Q: The target is beta-galactosidase from Pleodorina starrii, possibly a single domain of it: MHQRYAHPGGFSAIDPAARWISSLPTAFVPFGNRIMASAWAYTSFYKTFLVPPTATAAAGDGAGEQQAPLVNVTLTISADDAVVVLVNNQPVGRTLPEDFQQGAPPIMMRFALQGGSRHLIVLQCRSTGGPAVVVATLTAPDGAVLARTDYSWLWIQ

The starting design is a 66-residue minibinder: EKSYEEERKENLKLLIKSLEKLAKKARKEGKEEGFSKEEVEKHIKEEYEKALDKFERYGVNFIRNQ

How does it sit?

A: Every structure and binding effect described here is computed rather than measured. The binder has two helices and a short strand. The helices lie along the target's loop from L24 to F31, and the second also reaches target D80 and P131. The strand pairs with the backbone of target W20 and S22, ending beside W155.

Q: What would you expect from K54→D in the binder's second helix?

A: Expect far weaker binding. The lysine forms a salt bridge with target D80 and hydrogen-bonds to S127 and nearby backbone. With aspartate, no reliable placement emerges, plausibly because a short, negative side chain cannot replace those bonds and would repel D80.

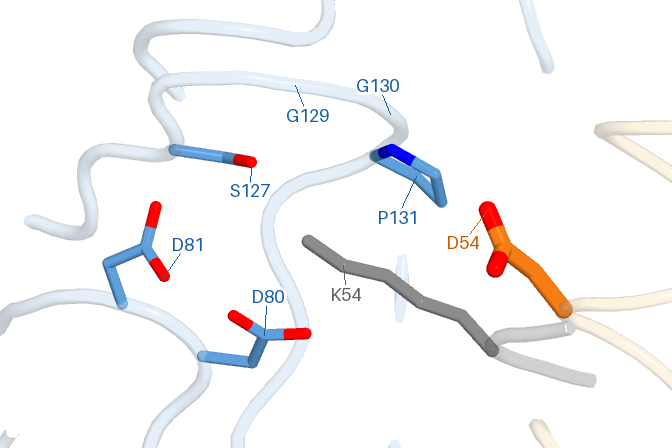
K54→D near target D80, S127 and P131, with the old side chain gray, the new one orange and target residues blue. In every panel, a dashed line is a polar contact in that particular model; the text goes by what most predictions agree on, which may be fewer bonds.

Q: After I63→V in the strand, how well does the binder bind?

A: About as well as before, by prediction. Valine keeps the backbone bonds and the contacts with target I21 and W155, adding F45, W153 and L154. Elsewhere, binder K54 and N61 each lose a hydrogen bond. The starting design remains the current lead.

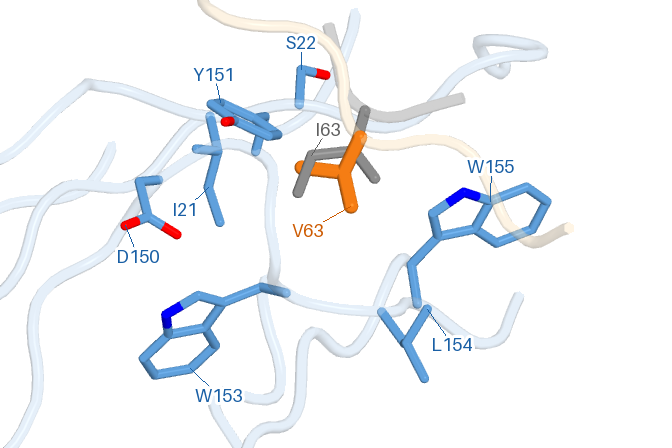
I63→V beside target I21, W153 and W155.

Q: If the current lead acquires A51→H + E56→F, both in the second helix, which way does binding move?

A: Upward, in the prediction, and both replacements are carried forward. Alanine touches only target P131, while histidine also reaches P25, perhaps filling space between the prolines. Position 56 has no steady target contact before or after. Neither replacement is tried alone, so the credit cannot be divided.

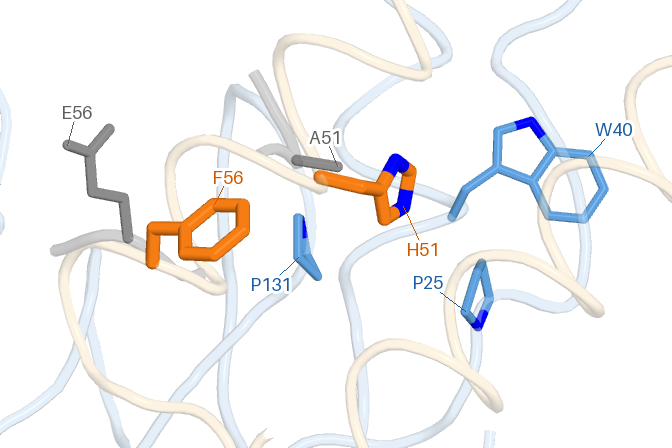
A51→H + E56→F, with target P25, W40 and P131.

Q: What would you expect from Y58→R, late in that helix?

A: Expect weaker binding. Tyrosine lies against target P8, W20 and V133 and hydrogen-bonds to D80. Arginine makes a salt bridge with D80 and keeps W20, but loses the other nonpolar contacts, which may outweigh the new charge pair in this design.

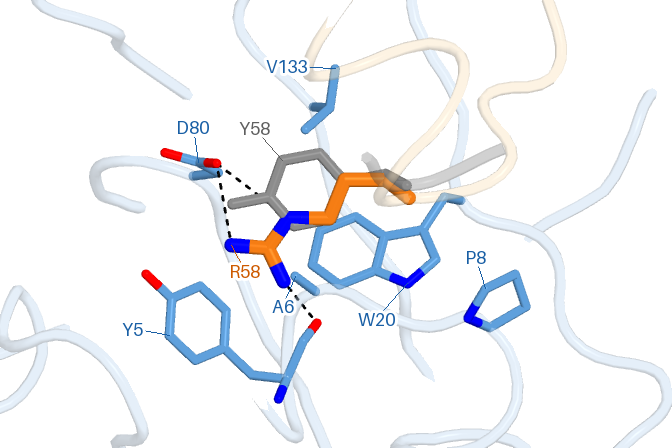
Y58→R among target P8, W20, D80 and V133.

Q: How does the binder fare after E33→H in the first helix?

A: It is predicted to bind less well. Glutamate only grazes target F31, and histidine finds no steady partner. The distant salt bridge between binder E7 and target R19 also disappears, but the local contacts offer little explanation.

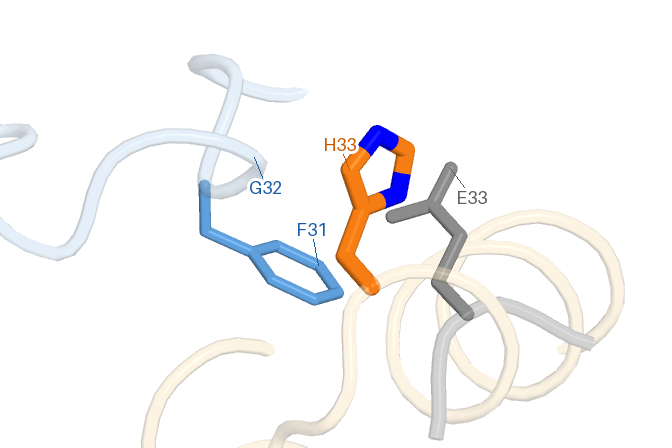
E33→H near target F31 and G32.

Q: Which way does binding move with R64→Y in the strand?

A: Downward, as modelled. Arginine brushes target L24 and W155, and tyrosine merely brushes Y151, so the ring finds no snug site. Binder E7 again loses its bridge to target R19, though the cause of the decline is unclear.

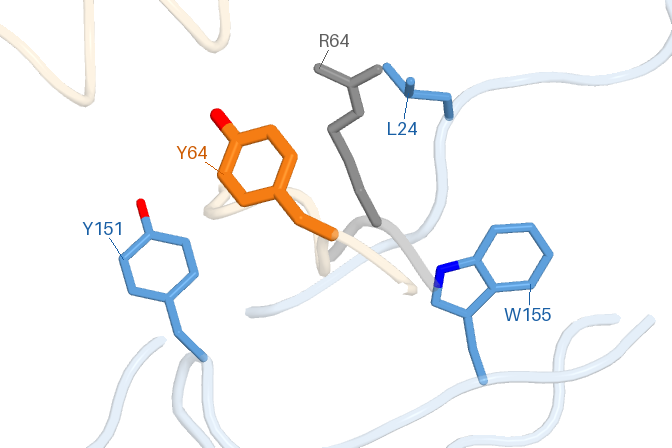
R64→Y with target L24, Y151 and W155.

Q: What would you expect from K54→S?

A: Expect much weaker binding. Serine still touches target P131 but loses the D80 salt bridge and the hydrogen bonds to S127 and the backbone of G129 and P131. Since serine is neutral, repulsion cannot be the whole story at this position: lysine's reach and positive tip both seem to matter.

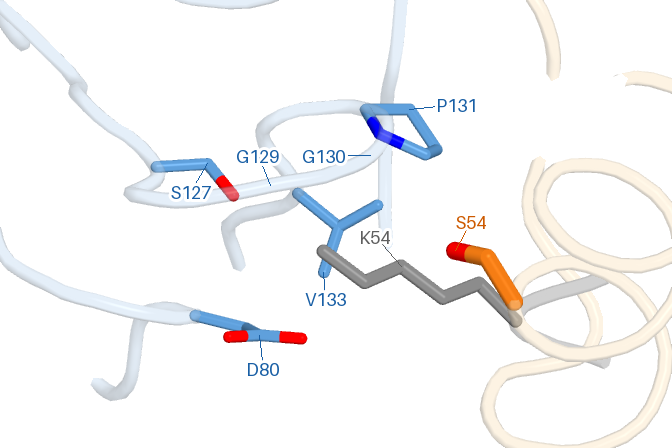
K54→S facing target D80, S127, G129 and P131.

Q: How well does it bind after N61→T, at the start of the strand?

A: Better, by prediction, and this variant becomes the current lead. Threonine gives up a hydrogen bond to target Y151 but still rests against that ring and R19, and keeps the backbone pairing with W20 and S22. Its branched side chain favors strand geometry, which may steady the pairing.

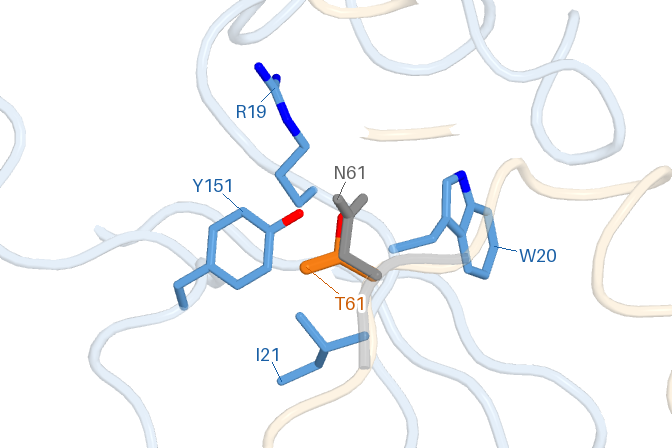
N61→T beside target R19, W20 and Y151.

Q: Suppose the current lead acquires E33→T + G59→L. Where does binding go?

A: The predicted direction is down. Threonine loses a faint contact with target F31. Leucine, in the loop before the strand, skims target W20 just as glycine does. That turn may need glycine's flexibility, but this variant cannot separate the two effects.

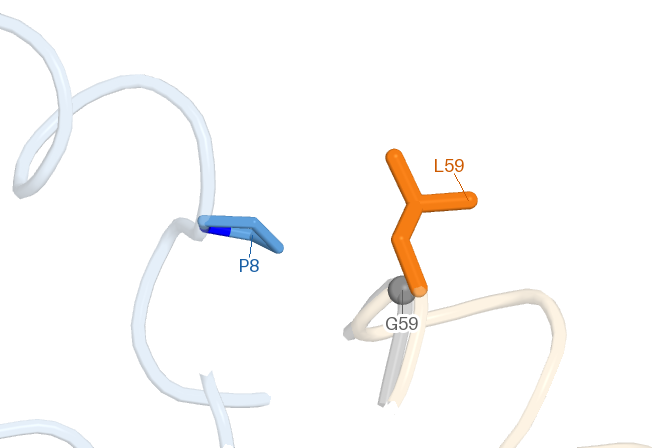
G59→L near target P8.

Q: What would you expect from F35→N, in the loop between the helices?

A: Expect far weaker binding. Phenylalanine rests against target F31 and G32, and with asparagine the binder has no dependable modelled position. A small polar amide is probably a poor substitute for a ring covering a greasy surface.

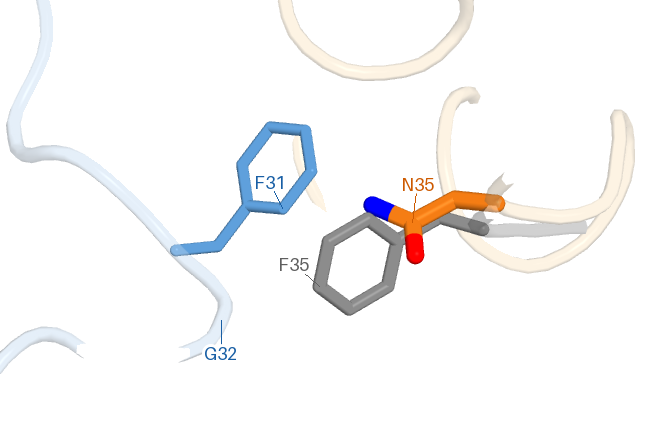
F35→N near target F31 and G32, with the variant laid onto the earlier design's pose.

Q: How well does it bind after V60→I, just before the strand?

A: About as well as before, in the model. Isoleucine keeps valine's contact with target S22 and extends to V133. The extra carbon fits without evident benefit, so valine stays.

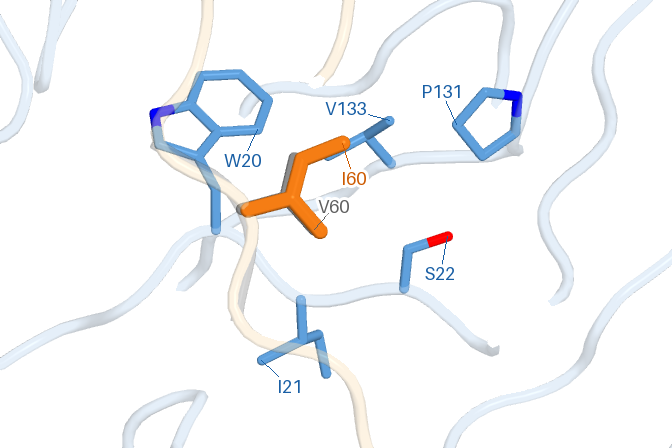
V60→I between target S22 and V133.

Q: Which way does F35→W move binding?

A: Sharply downward, by prediction. Tryptophan leaves target F31 and G32 for R34, and the binder shifts. Binder H43 loses its hydrogen bond to target V29, and the first helix loses contacts with target L24 and Y151. Alongside the asparagine result, this suggests the site needs phenylalanine's size as well as its nonpolar character.

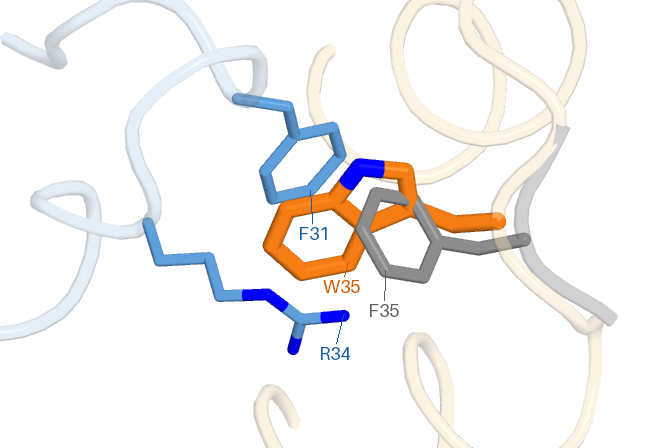
F35→W with target F31 and R34, the old binder laid onto the new pose.

Q: What would you expect from Y58→R now that the current lead has T61?

A: Expect roughly unchanged binding. Arginine again trades tyrosine's contact with target V133 for a salt bridge to D80. This time binder R57 also pairs with D80, and binder K54 joins V60 in touching V133, which may compensate. Arginine shows no advantage in either setting, and tyrosine stays.

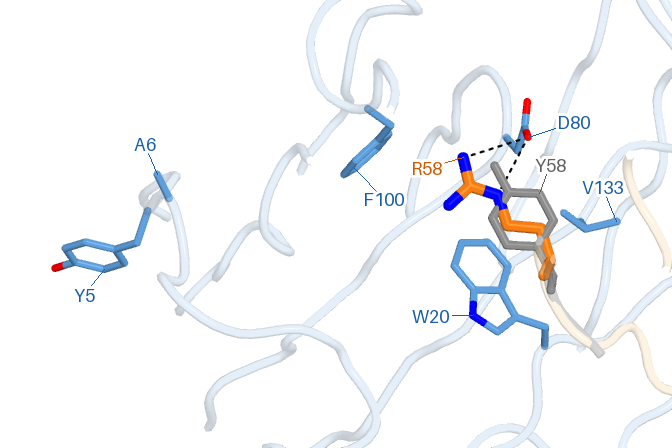
Y58→R among target W20, D80 and V133.

Q: How does the binder fare after I44→F in the second helix?

A: Predicted binding is about the same. Isoleucine only just reaches target F28, and phenylalanine makes no steady target contact, so the added bulk apparently contributes little. It is not kept.

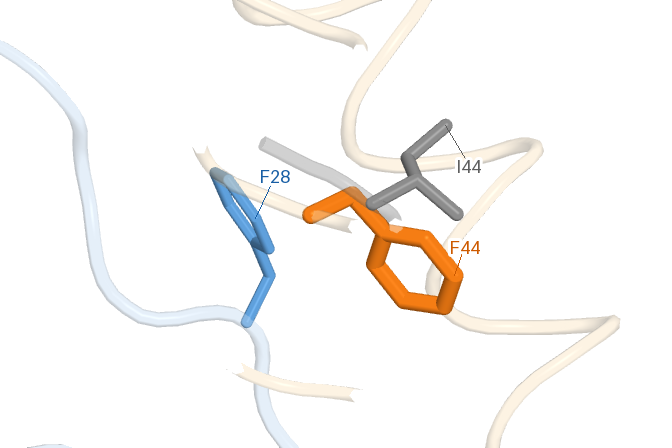
I44→F near target F28.

Q: Where does binding go with S18→Y + I63→F, in the first helix and the strand?

A: Steeply down, as computed. Tyrosine adds target L24 to serine's contact with P25. Phenylalanine touches only target S22, losing the backbone bonds and isoleucine's place among I21, F45, Y151, W153, L154 and W155. An oversized ring dislodging the strand is a plausible cause, although the tyrosine may contribute.

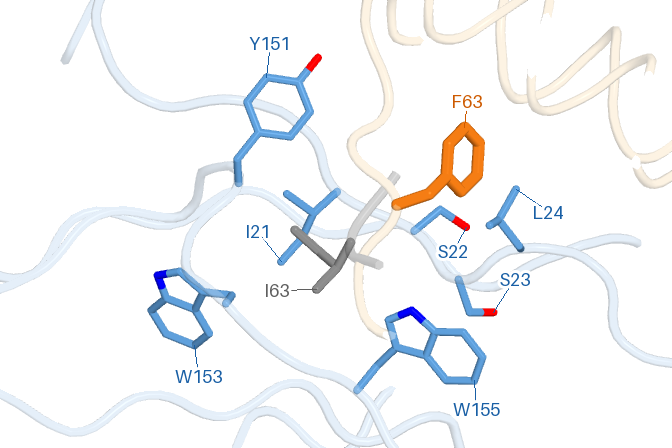
I63→F with target I21, S22, Y151, W153 and W155.

Q: What would you expect from H43→S + E47→D in the second helix?

A: Expect little change in binding. The original pair contacts target F28, V29 and F31, with histidine hydrogen-bonding to the V29 backbone. The shorter pair meets target I35, M36 and A37 instead, perhaps offsetting the loss. Neither replacement is kept.

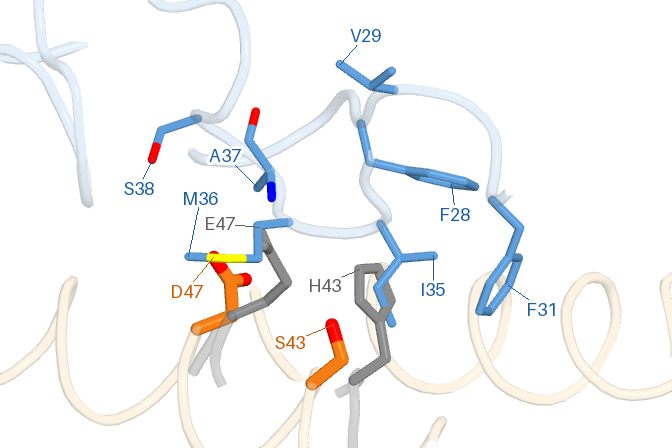
H43→S + E47→D along the target from F28 to S38.

Q: How well does it bind after R57→M, near that helix's end?

A: Much as before, by prediction. Both side chains only skim target A6 and P8, so the charge seems dispensable here. The current lead is unchanged.

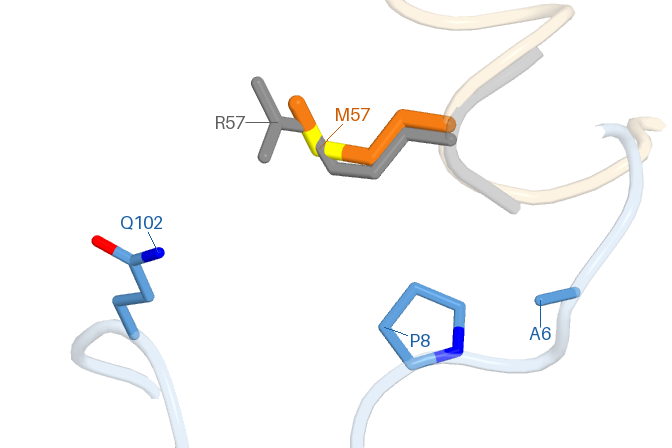
R57→M near target A6 and P8.

Q: If the current lead, with H51, F56 and T61, acquires I63→V, which way does binding move?

A: Upward, in the prediction, and valine is carried forward. It keeps all of isoleucine's contacts. Binder R64 and Q66 gain backbone hydrogen bonds with target W155, while N65 loses its own. The smaller side chain may let the strand's end settle differently. The same replacement is neutral in the starting design, so its benefit appears to depend on context.

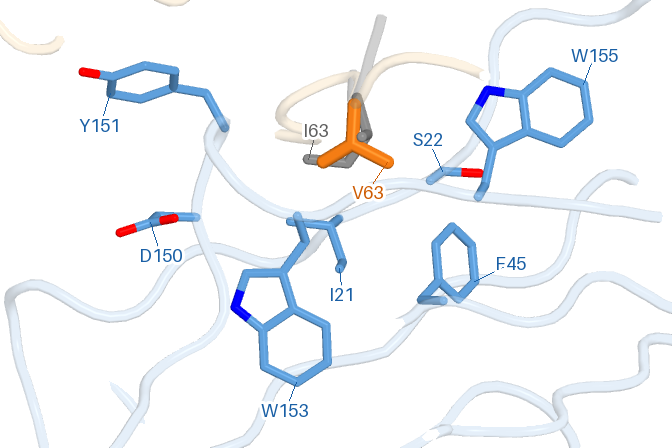
I63→V among target I21, F45, Y151, W153 and W155.

Q: What would you expect from K50→S + T61→S, in the second helix and the strand?

A: Expect far weaker binding. At 50, lysine's contact with target G130 fades to a light touch. At 61, serine preserves the backbone pairing but loses target R19 and Y151, and binder Q66 loses its pairing with target W155. Both serines cover less surface, and either could be responsible.

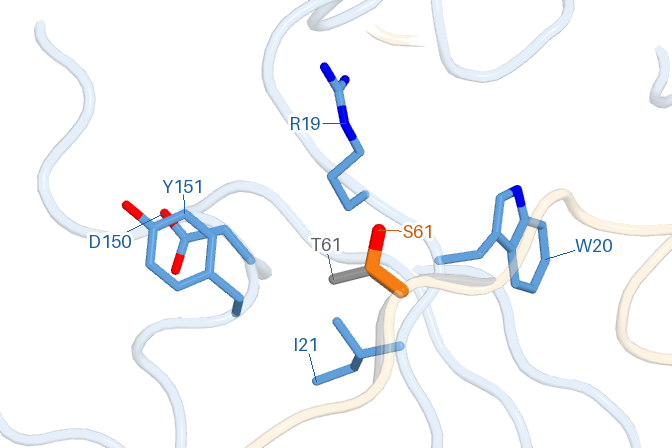
T61→S beside target R19, W20 and Y151.

Q: Which design comes out best overall?

A: The one carrying A51→H + E56→F + N61→T + I63→V. It is predicted to bind far better than the start, with a confidently modelled interface.

Its sequence is: EKSYEEERKENLKLLIKSLEKLAKKARKEGKEEGFSKEEVEKHIKEEYEKHLDKFFRYGVTFVRNQ

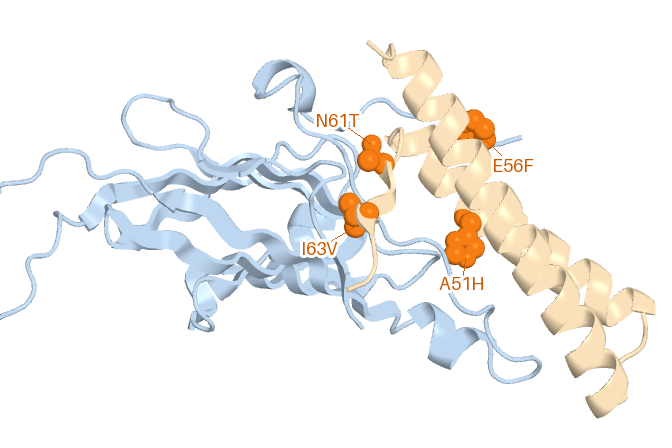
The final complex, with the target pale blue, the binder pale orange and side chains that differ from the start as orange spheres.

Q: What does this target want from a binder?

A: The predictions favor a lysine at binder position 54, long enough to reach target D80, S127 and the neighboring backbone, and a phenylalanine at 35 against target F31. They also favor a strand paired with target W20, S22 and W155, carrying compact, branched side chains: threonine at 61 against R19 and Y151, and valine at 63 in the largely aromatic pocket beside I21.

Tyrosine at 58 suits the mixed surface of target W20, V133 and D80. Histidine at 51 spans target P25 and P131, though its predicted benefit is seen only together with F56. Binder positions 44, 57 and 60 tolerate the replacements tried, as do 43 and 47 together.

The predictions argue against short or acidic residues at 54, asparagine or tryptophan at 35, histidine at 33 and tyrosine at 64. With less certainty about which replacement is responsible, they also disfavor the pairs S18→Y + I63→F, K50→S + T61→S and E33→T + G59→L.